# Fitting a nanobody to a PH domain-like protein

Target, a PH domain-like protein from Neocallimastigaceae: MDTAQKHAINLSVLKRYDNSITTIIESSSHVVVYSFEPSLQTWKKKGIEGTMFIFRRTKEPTTGFLVMNRLTPDNLIVYITSNMEIEISGDFVIYKTADDDVNGLWIYEAKDRERVGALLQEYALKI

Starting nanobody, numbered sequentially along its chain: EVQLVESGGGLVRAGGSLRLSCAASLRSSSISILAMGWFRQDPGKEREFVAAIFMKLGATSYPDSVKGRFTISKDNARNAVYLQMNNLKPEDTAVYYCAVLTNVVDFNSGWAYWGQGTQVTVSS

Modelled complex:
Amino acid sequence: MDTAQKHAINLSVLKRYDNSITTIIESSSHVVVYSFEPSLQTWKKKGIEGTMFIFRRTKEPTTGFLVMNRLTPDNLIVYITSNMEIEISGDFVIYKTADDDVNGLWIYEAKDRERVGALLQEYALKI
Amino acid sequence: EVQLVESGGGLVRAGGSLRLSCAASLRSSSISILAMGWFRQDPGKEREFVAAIFMKLGATSYPDSVKGRFTISKDNARNAVYLQMNNLKPEDTAVYYCAVLTNVVDFNSGWAYWGQGTQVTVSS
């Protein structure tokens, strides 16, 4: 299966979760979602790991990301707002949730880490 | 490596207030601070989490025992945090430690650097 065919299939799958998605901007094949527990002094897995897609859609916010969970049907979808704080730290892209929790996206592929983090920060700075 | 300097401890009557300060000095440009926090410990007991703040993200966390009474704040220019402690109770008596969470390198990264502590004593 060539790259264009994979892209079209992935886009059709994403549209099932949000029909307003028009474009896959980037992907990373293995991302694990963590949350930080300050009282336990540790990062805990949220039970979400799989392929991450950065996407564009027609509705505001116009960008977001989705982690297509391999473990359960419960995916992570996050829409990127202009006030969203995002930090790149080691192998993690770290962001604050709407509930003031802190999540980390652990990115297995080293070649993806800086690229994915920089794109998310770029979109979060859009006014 | 990170050096932490705490200050602001002391003796106060119940119902009073204190403000703790902690400044971090970075000896290496390869270390970045993700979060700073406060812990406290009575002699013979385990260390208890008190407050944390992520320095860039701004997220804060408190246990129920201090929520509404204690406030953590930051000064990124000085790599410093402050703990405003209001309506102090005798059970808040402890040595208070500043701690730093640095960049994440693996699955089990935690609070890596600790201060020497500052005594807070609340009298009835």

The site lies mostly on the target's strands, where aromatic Phe36, Trp43 and Phe92 and aliphatic Ile94 and Val102 accompany polar Gln41, Glu85, Glu87, Ser89 and Lys96. All structures and effects here come from computed models, not measurements. Each step mutates the template, the best nanobody so far.

## 1. Gly58Ser and Ala59Ser

Could you tell me whether these CDR2 mutations improve affinity?

Prediction: Yes, affinity improves, and both enter the template. Gly58 had no stable contact, whereas Ser58 hydrogen-bonds to target Glu85 and Lys96 through backbone and side chain. Ser59 only grazes target Lys96, where alanine packed. The new bonds are the likelier benefit, though the mutations arrive together.

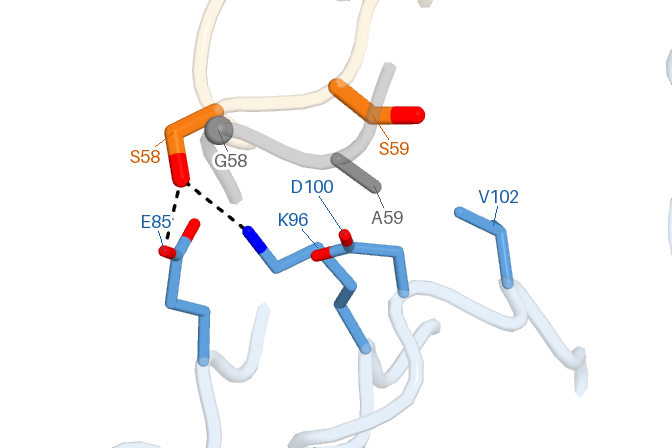
Gly58Ser and Ala59Ser near target Glu85 and Lys96, with old side chains gray, new ones orange and target residues blue. Only one of the repeated predictions is pictured each time, with dashes for its possible hydrogen bonds; the discussion ignores those that don't recur across predictions.

## 2. Phe54Leu and Asn103Asp

What do these mutations, in CDR2 and CDR3, do to affinity?

Prediction: They lower it sharply, leaving no reliable pose. The template's Phe54 packs against target Phe36 and Val102, and its Asn103 hydrogen-bonds to target Ser89. Losing the aromatic ring or introducing a charge could each be responsible.

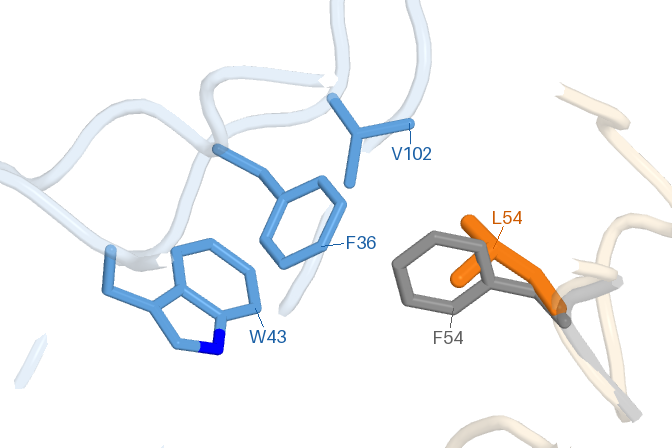
Phe54Leu, overlaid on the earlier pose, with target Phe36, Trp43 and Val102.

## 3. Ser61Gly and Phe107Gly

Are these glycines, in CDR2 and CDR3, likely to strengthen binding?

Prediction: No, they probably weaken it greatly. Ser61 contributed little contact, but Phe107 lay against target Tyr34, Trp43 and Phe92, an aromatic patch that glycine cannot cover. The binder's Ser58 also loses most of its hydrogen bonds.

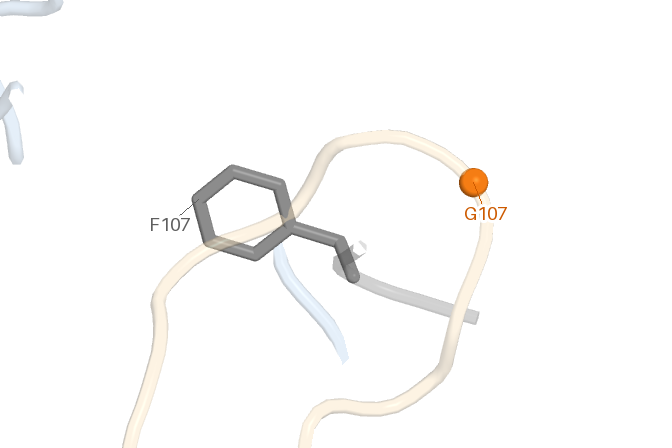
Phe107Gly, with the old binder overlaid on the new pose.

## 4. Ser58Gly and Asn103Gly

What happens to binding when CDR2 and CDR3 carry these glycines?

Prediction: It probably deteriorates badly. Gly58 gives up the bonds to target Glu85 and Lys96, and Gly103 the bond to target Ser89. Two polar anchors vanish together, so their shares of the loss are unclear.

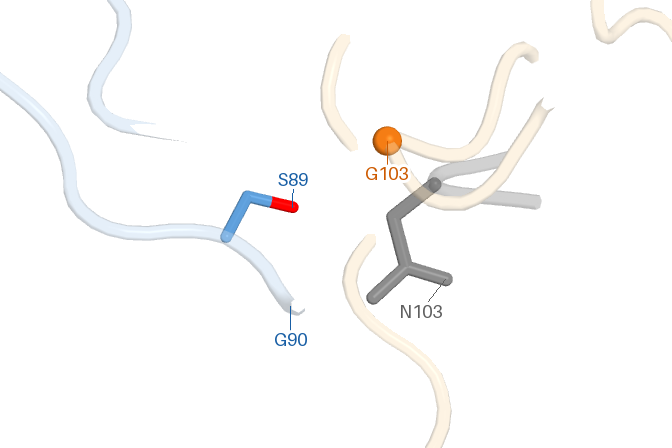
Asn103Gly beside target Ser89 and Gly90.

## 5. Leu57Glu and Ser58Asp

I need a binder at least as good as the template. Does this CDR2 variant clear that bar?

Prediction: No, it falls far short, with no dependable pose. Leu57 rested on target Glu85 and Val102, and Ser58 bonded to that same glutamate. Two acids so near it plausibly cause repulsion.

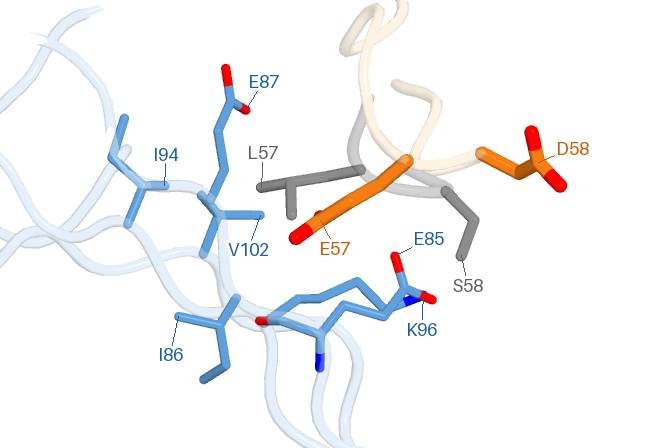
Leu57Glu and Ser58Asp, overlaid on the earlier pose, near target Glu85, Lys96 and Val102.

## 6. Lys56Asn and Ser61Arg

Would you tell me whether this CDR2 pair improves affinity?

Prediction: No, affinity drops. Asn56 keeps lysine's contact with target Glu87 and adds a hydrogen bond. Arg61 trades light contact with target Pro38 and Gln41 for a bond to the backbone of target Asp100. These added bonds do not explain the decline.

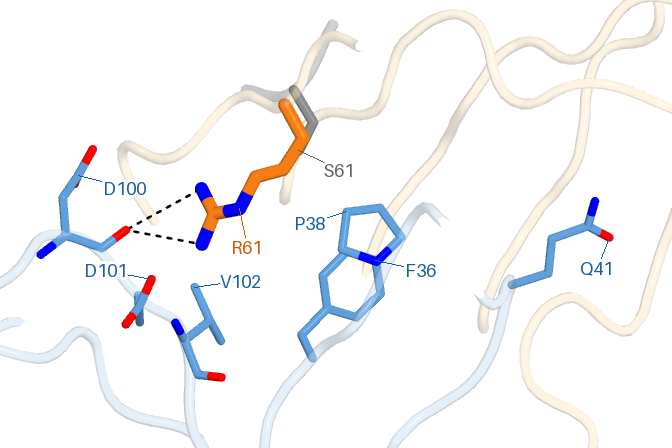
Ser61Arg among target Pro38, Gln41 and Asp100.

## 7. Leu34Arg and Leu101Ile

What do these mutations, in CDR1 and CDR3, do to affinity?

Prediction: They lower it steeply, and no convincing pose emerges. Leu34 packed on target Ile94, and Leu101 on target Phe36. Adding charge to one hydrophobic contact while reshaping the other may spoil the fit.

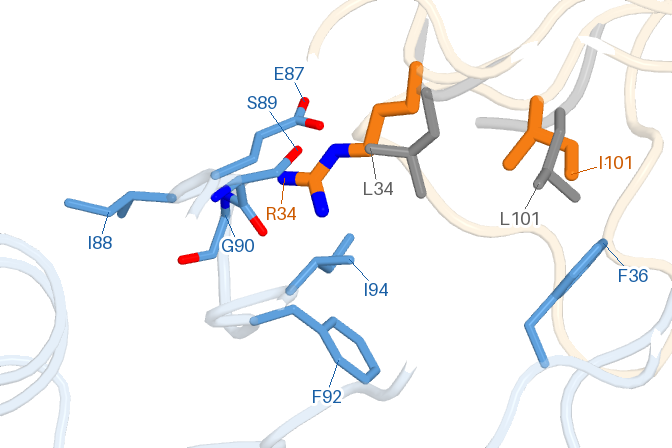
Leu34Arg and Leu101Ile, overlaid on the earlier pose, with target Phe36, Glu87 and Ile94.

## 8. Phe54Met and Val105Pro

Is this pair, in CDR2 and CDR3, likely to strengthen binding?

Prediction: No, it probably weakens it severely. Met54 merely brushes target Ile94 and Val102, losing phenylalanine's packing on target Phe36. Pro105, like valine, makes little contact but may constrain the loop. Together with step 2, this suggests that position 54 needs its ring, though neither step isolates it.

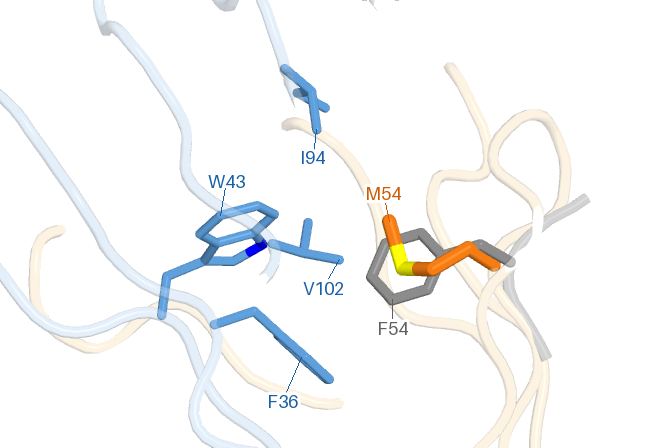
Phe54Met with target Phe36, Trp43, Ile94 and Val102.

## 9. Ser58Pro and Phe107Tyr

What happens to binding with these CDR2 and CDR3 mutations?

Prediction: It probably deteriorates greatly, with no trustworthy pose. Proline lacks the hydroxyl and backbone NH that serine can offer at target Glu85 and Lys96. Tyr107 adds a hydroxyl to a ring that lay among target aromatics. Either could be disruptive.

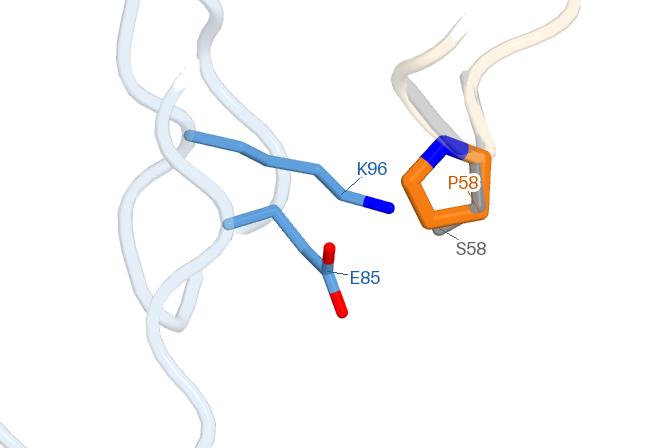
Ser58Pro beside target Glu85 and Lys96.

## 10. Ala35Gln and Trp111Asn

Does a variant with these CDR1 and CDR3 mutations at least match the template?

Prediction: Yes, it surpasses it, and both are carried forward. Gln35 reaches target Phe36, where alanine made no lasting contact, while Asn111 gives up tryptophan's hold on target Gln41. The pose shifts: binder Leu101 leaves target Phe36, binder Phe54 gains target Trp43, and binder Ser61 packs on target Pro38 and bonds to Gln41. This reseating may explain the gain.

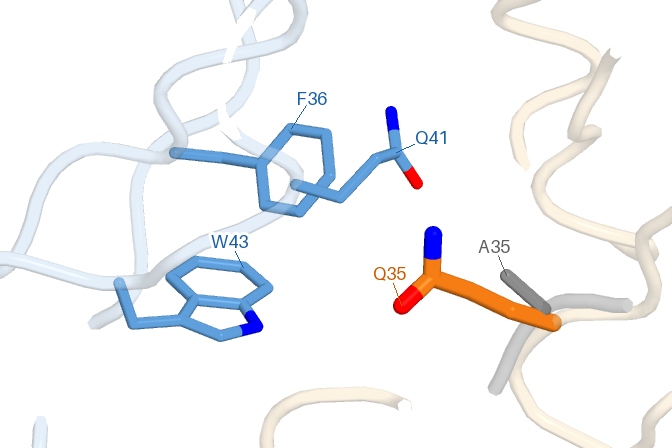
Ala35Gln near target Phe36, Gln41 and Trp43.

## 11. Ser32Thr and Val105Gly

Could you tell me whether these CDR1 and CDR3 mutations improve affinity?

Prediction: Yes, affinity improves, and both join the template. Position 32 has no persistent contact before or after, and position 105 still just skims target Trp43. Binder Asp106 even loses a bond to that tryptophan's backbone. The contacts leave the gain unexplained.

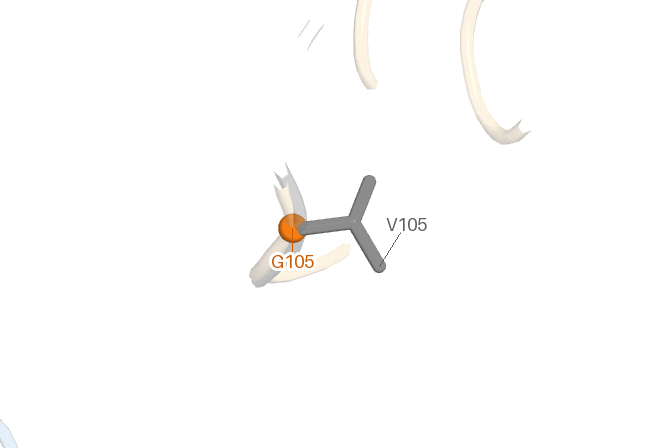
Val105Gly, with no target residue close enough to draw.

## 12. Leu34Arg and Ser58Leu

What do these CDR1 and CDR2 mutations do to affinity?

Prediction: They lower it. Arg34 exchanges packing on target Ile94 for a salt bridge to target Glu87 and a hydrogen bond to Ser89. Leu58 keeps the backbone bonds to target Glu85 and Lys96 but loses the side-chain ones. The new contacts apparently do not repay those lost.

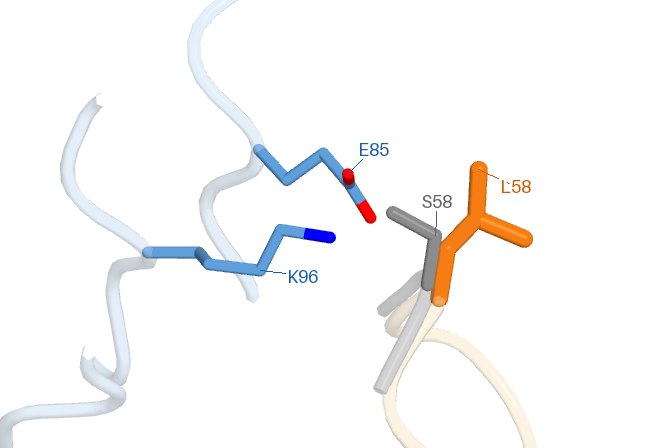
Ser58Leu beside target Glu85 and Lys96.

## 13. Leu57Arg and Phe107Trp

Are these larger CDR2 and CDR3 side chains likely to strengthen binding?

Prediction: No, they probably weaken it drastically, leaving the pose unresolved. Leu57 packed on target Glu85 and Ile86, while Phe107 by now only grazed target Gln41. As in step 5, a charge at 57 may suit poorly, though tryptophan's bulk could also interfere.

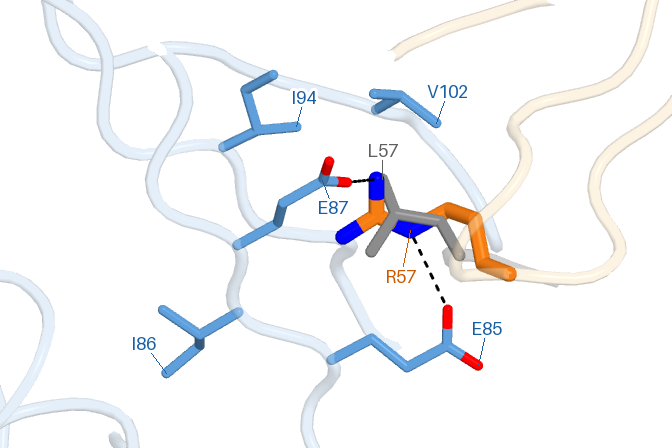
Leu57Arg, overlaid on the earlier pose, near target Glu85, Ile86 and Val102.

## 14. Lys56Asn and Thr102Met

What happens to binding with this pair in CDR2 and CDR3?

Prediction: It probably stays level, and the template is retained. Asn56 again adds a hydrogen bond to target Glu87, while Met102, like threonine, scarcely meets target Ser89. This hints that Arg61 caused the drop in step 6, although the template has since changed.

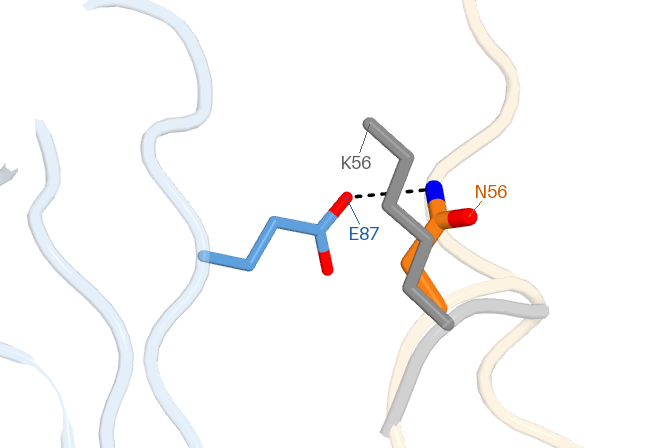
Lys56Asn beside target Glu87.

## 15. Ala52Leu and Gly105Ile

Is a variant with these CDR2 and CDR3 mutations at least as good as the template?

Prediction: No, it falls far short. Leu52 packs on target Phe36 and Gln41, where alanine only grazed Gln41, and Ile105 remains in slight contact with target Trp43. Binder Ser58 loses most of its bonds, suggesting that added bulk displaces CDR2.

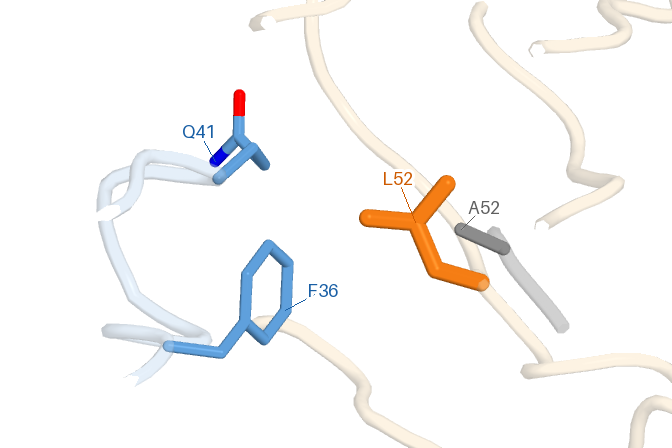
Ala52Leu beside target Phe36 and Gln41.

## What this target wants

The best design comes from step 11 and carries Ser32Thr, Ala35Gln, Gly58Ser, Ala59Ser, Val105Gly and Trp111Asn. It is predicted to bind far better than the start, with a confidently modelled interface.

Final nanobody: EVQLVESGGGLVRAGGSLRLSCAASLRSSSITILQMGWFRQDPGKEREFVAAIFMKLSSTSYPDSVKGRFTISKDNARNAVYLQMNNLKPEDTAVYYCAVLTNVGDFNSGNAYWGQGTQVTVSS

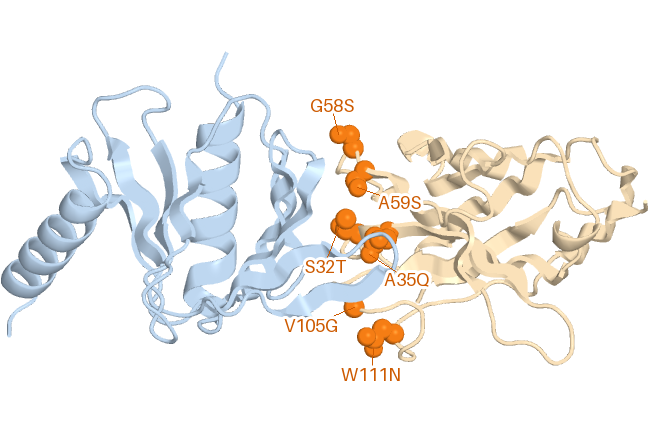
The final complex, with the target pale blue, the binder pale orange and the changed side chains as orange spheres.

The predictions favor a hydrophobic center: aromatic Phe54 against target Phe36, Trp43 and Val102, Val104 against target Trp43, Phe92 and Ile94, and Leu34 against target Ile94. Beside it, they favor uncharged Leu57 on target Glu85 and Ile86, and small hydroxyl side chains, with Ser58 bonding to target Glu85 and Lys96 and Ser61 to target Gln41. Position 56, facing target Glu87, appears to accept lysine or asparagine.

They disfavor variants that put a charge at 34, 57 or 61, replace Ser58, Phe54, Asn103 or Phe107, or add bulk at 52 and 105. Because every mutation comes paired with another, these preferences remain inferences.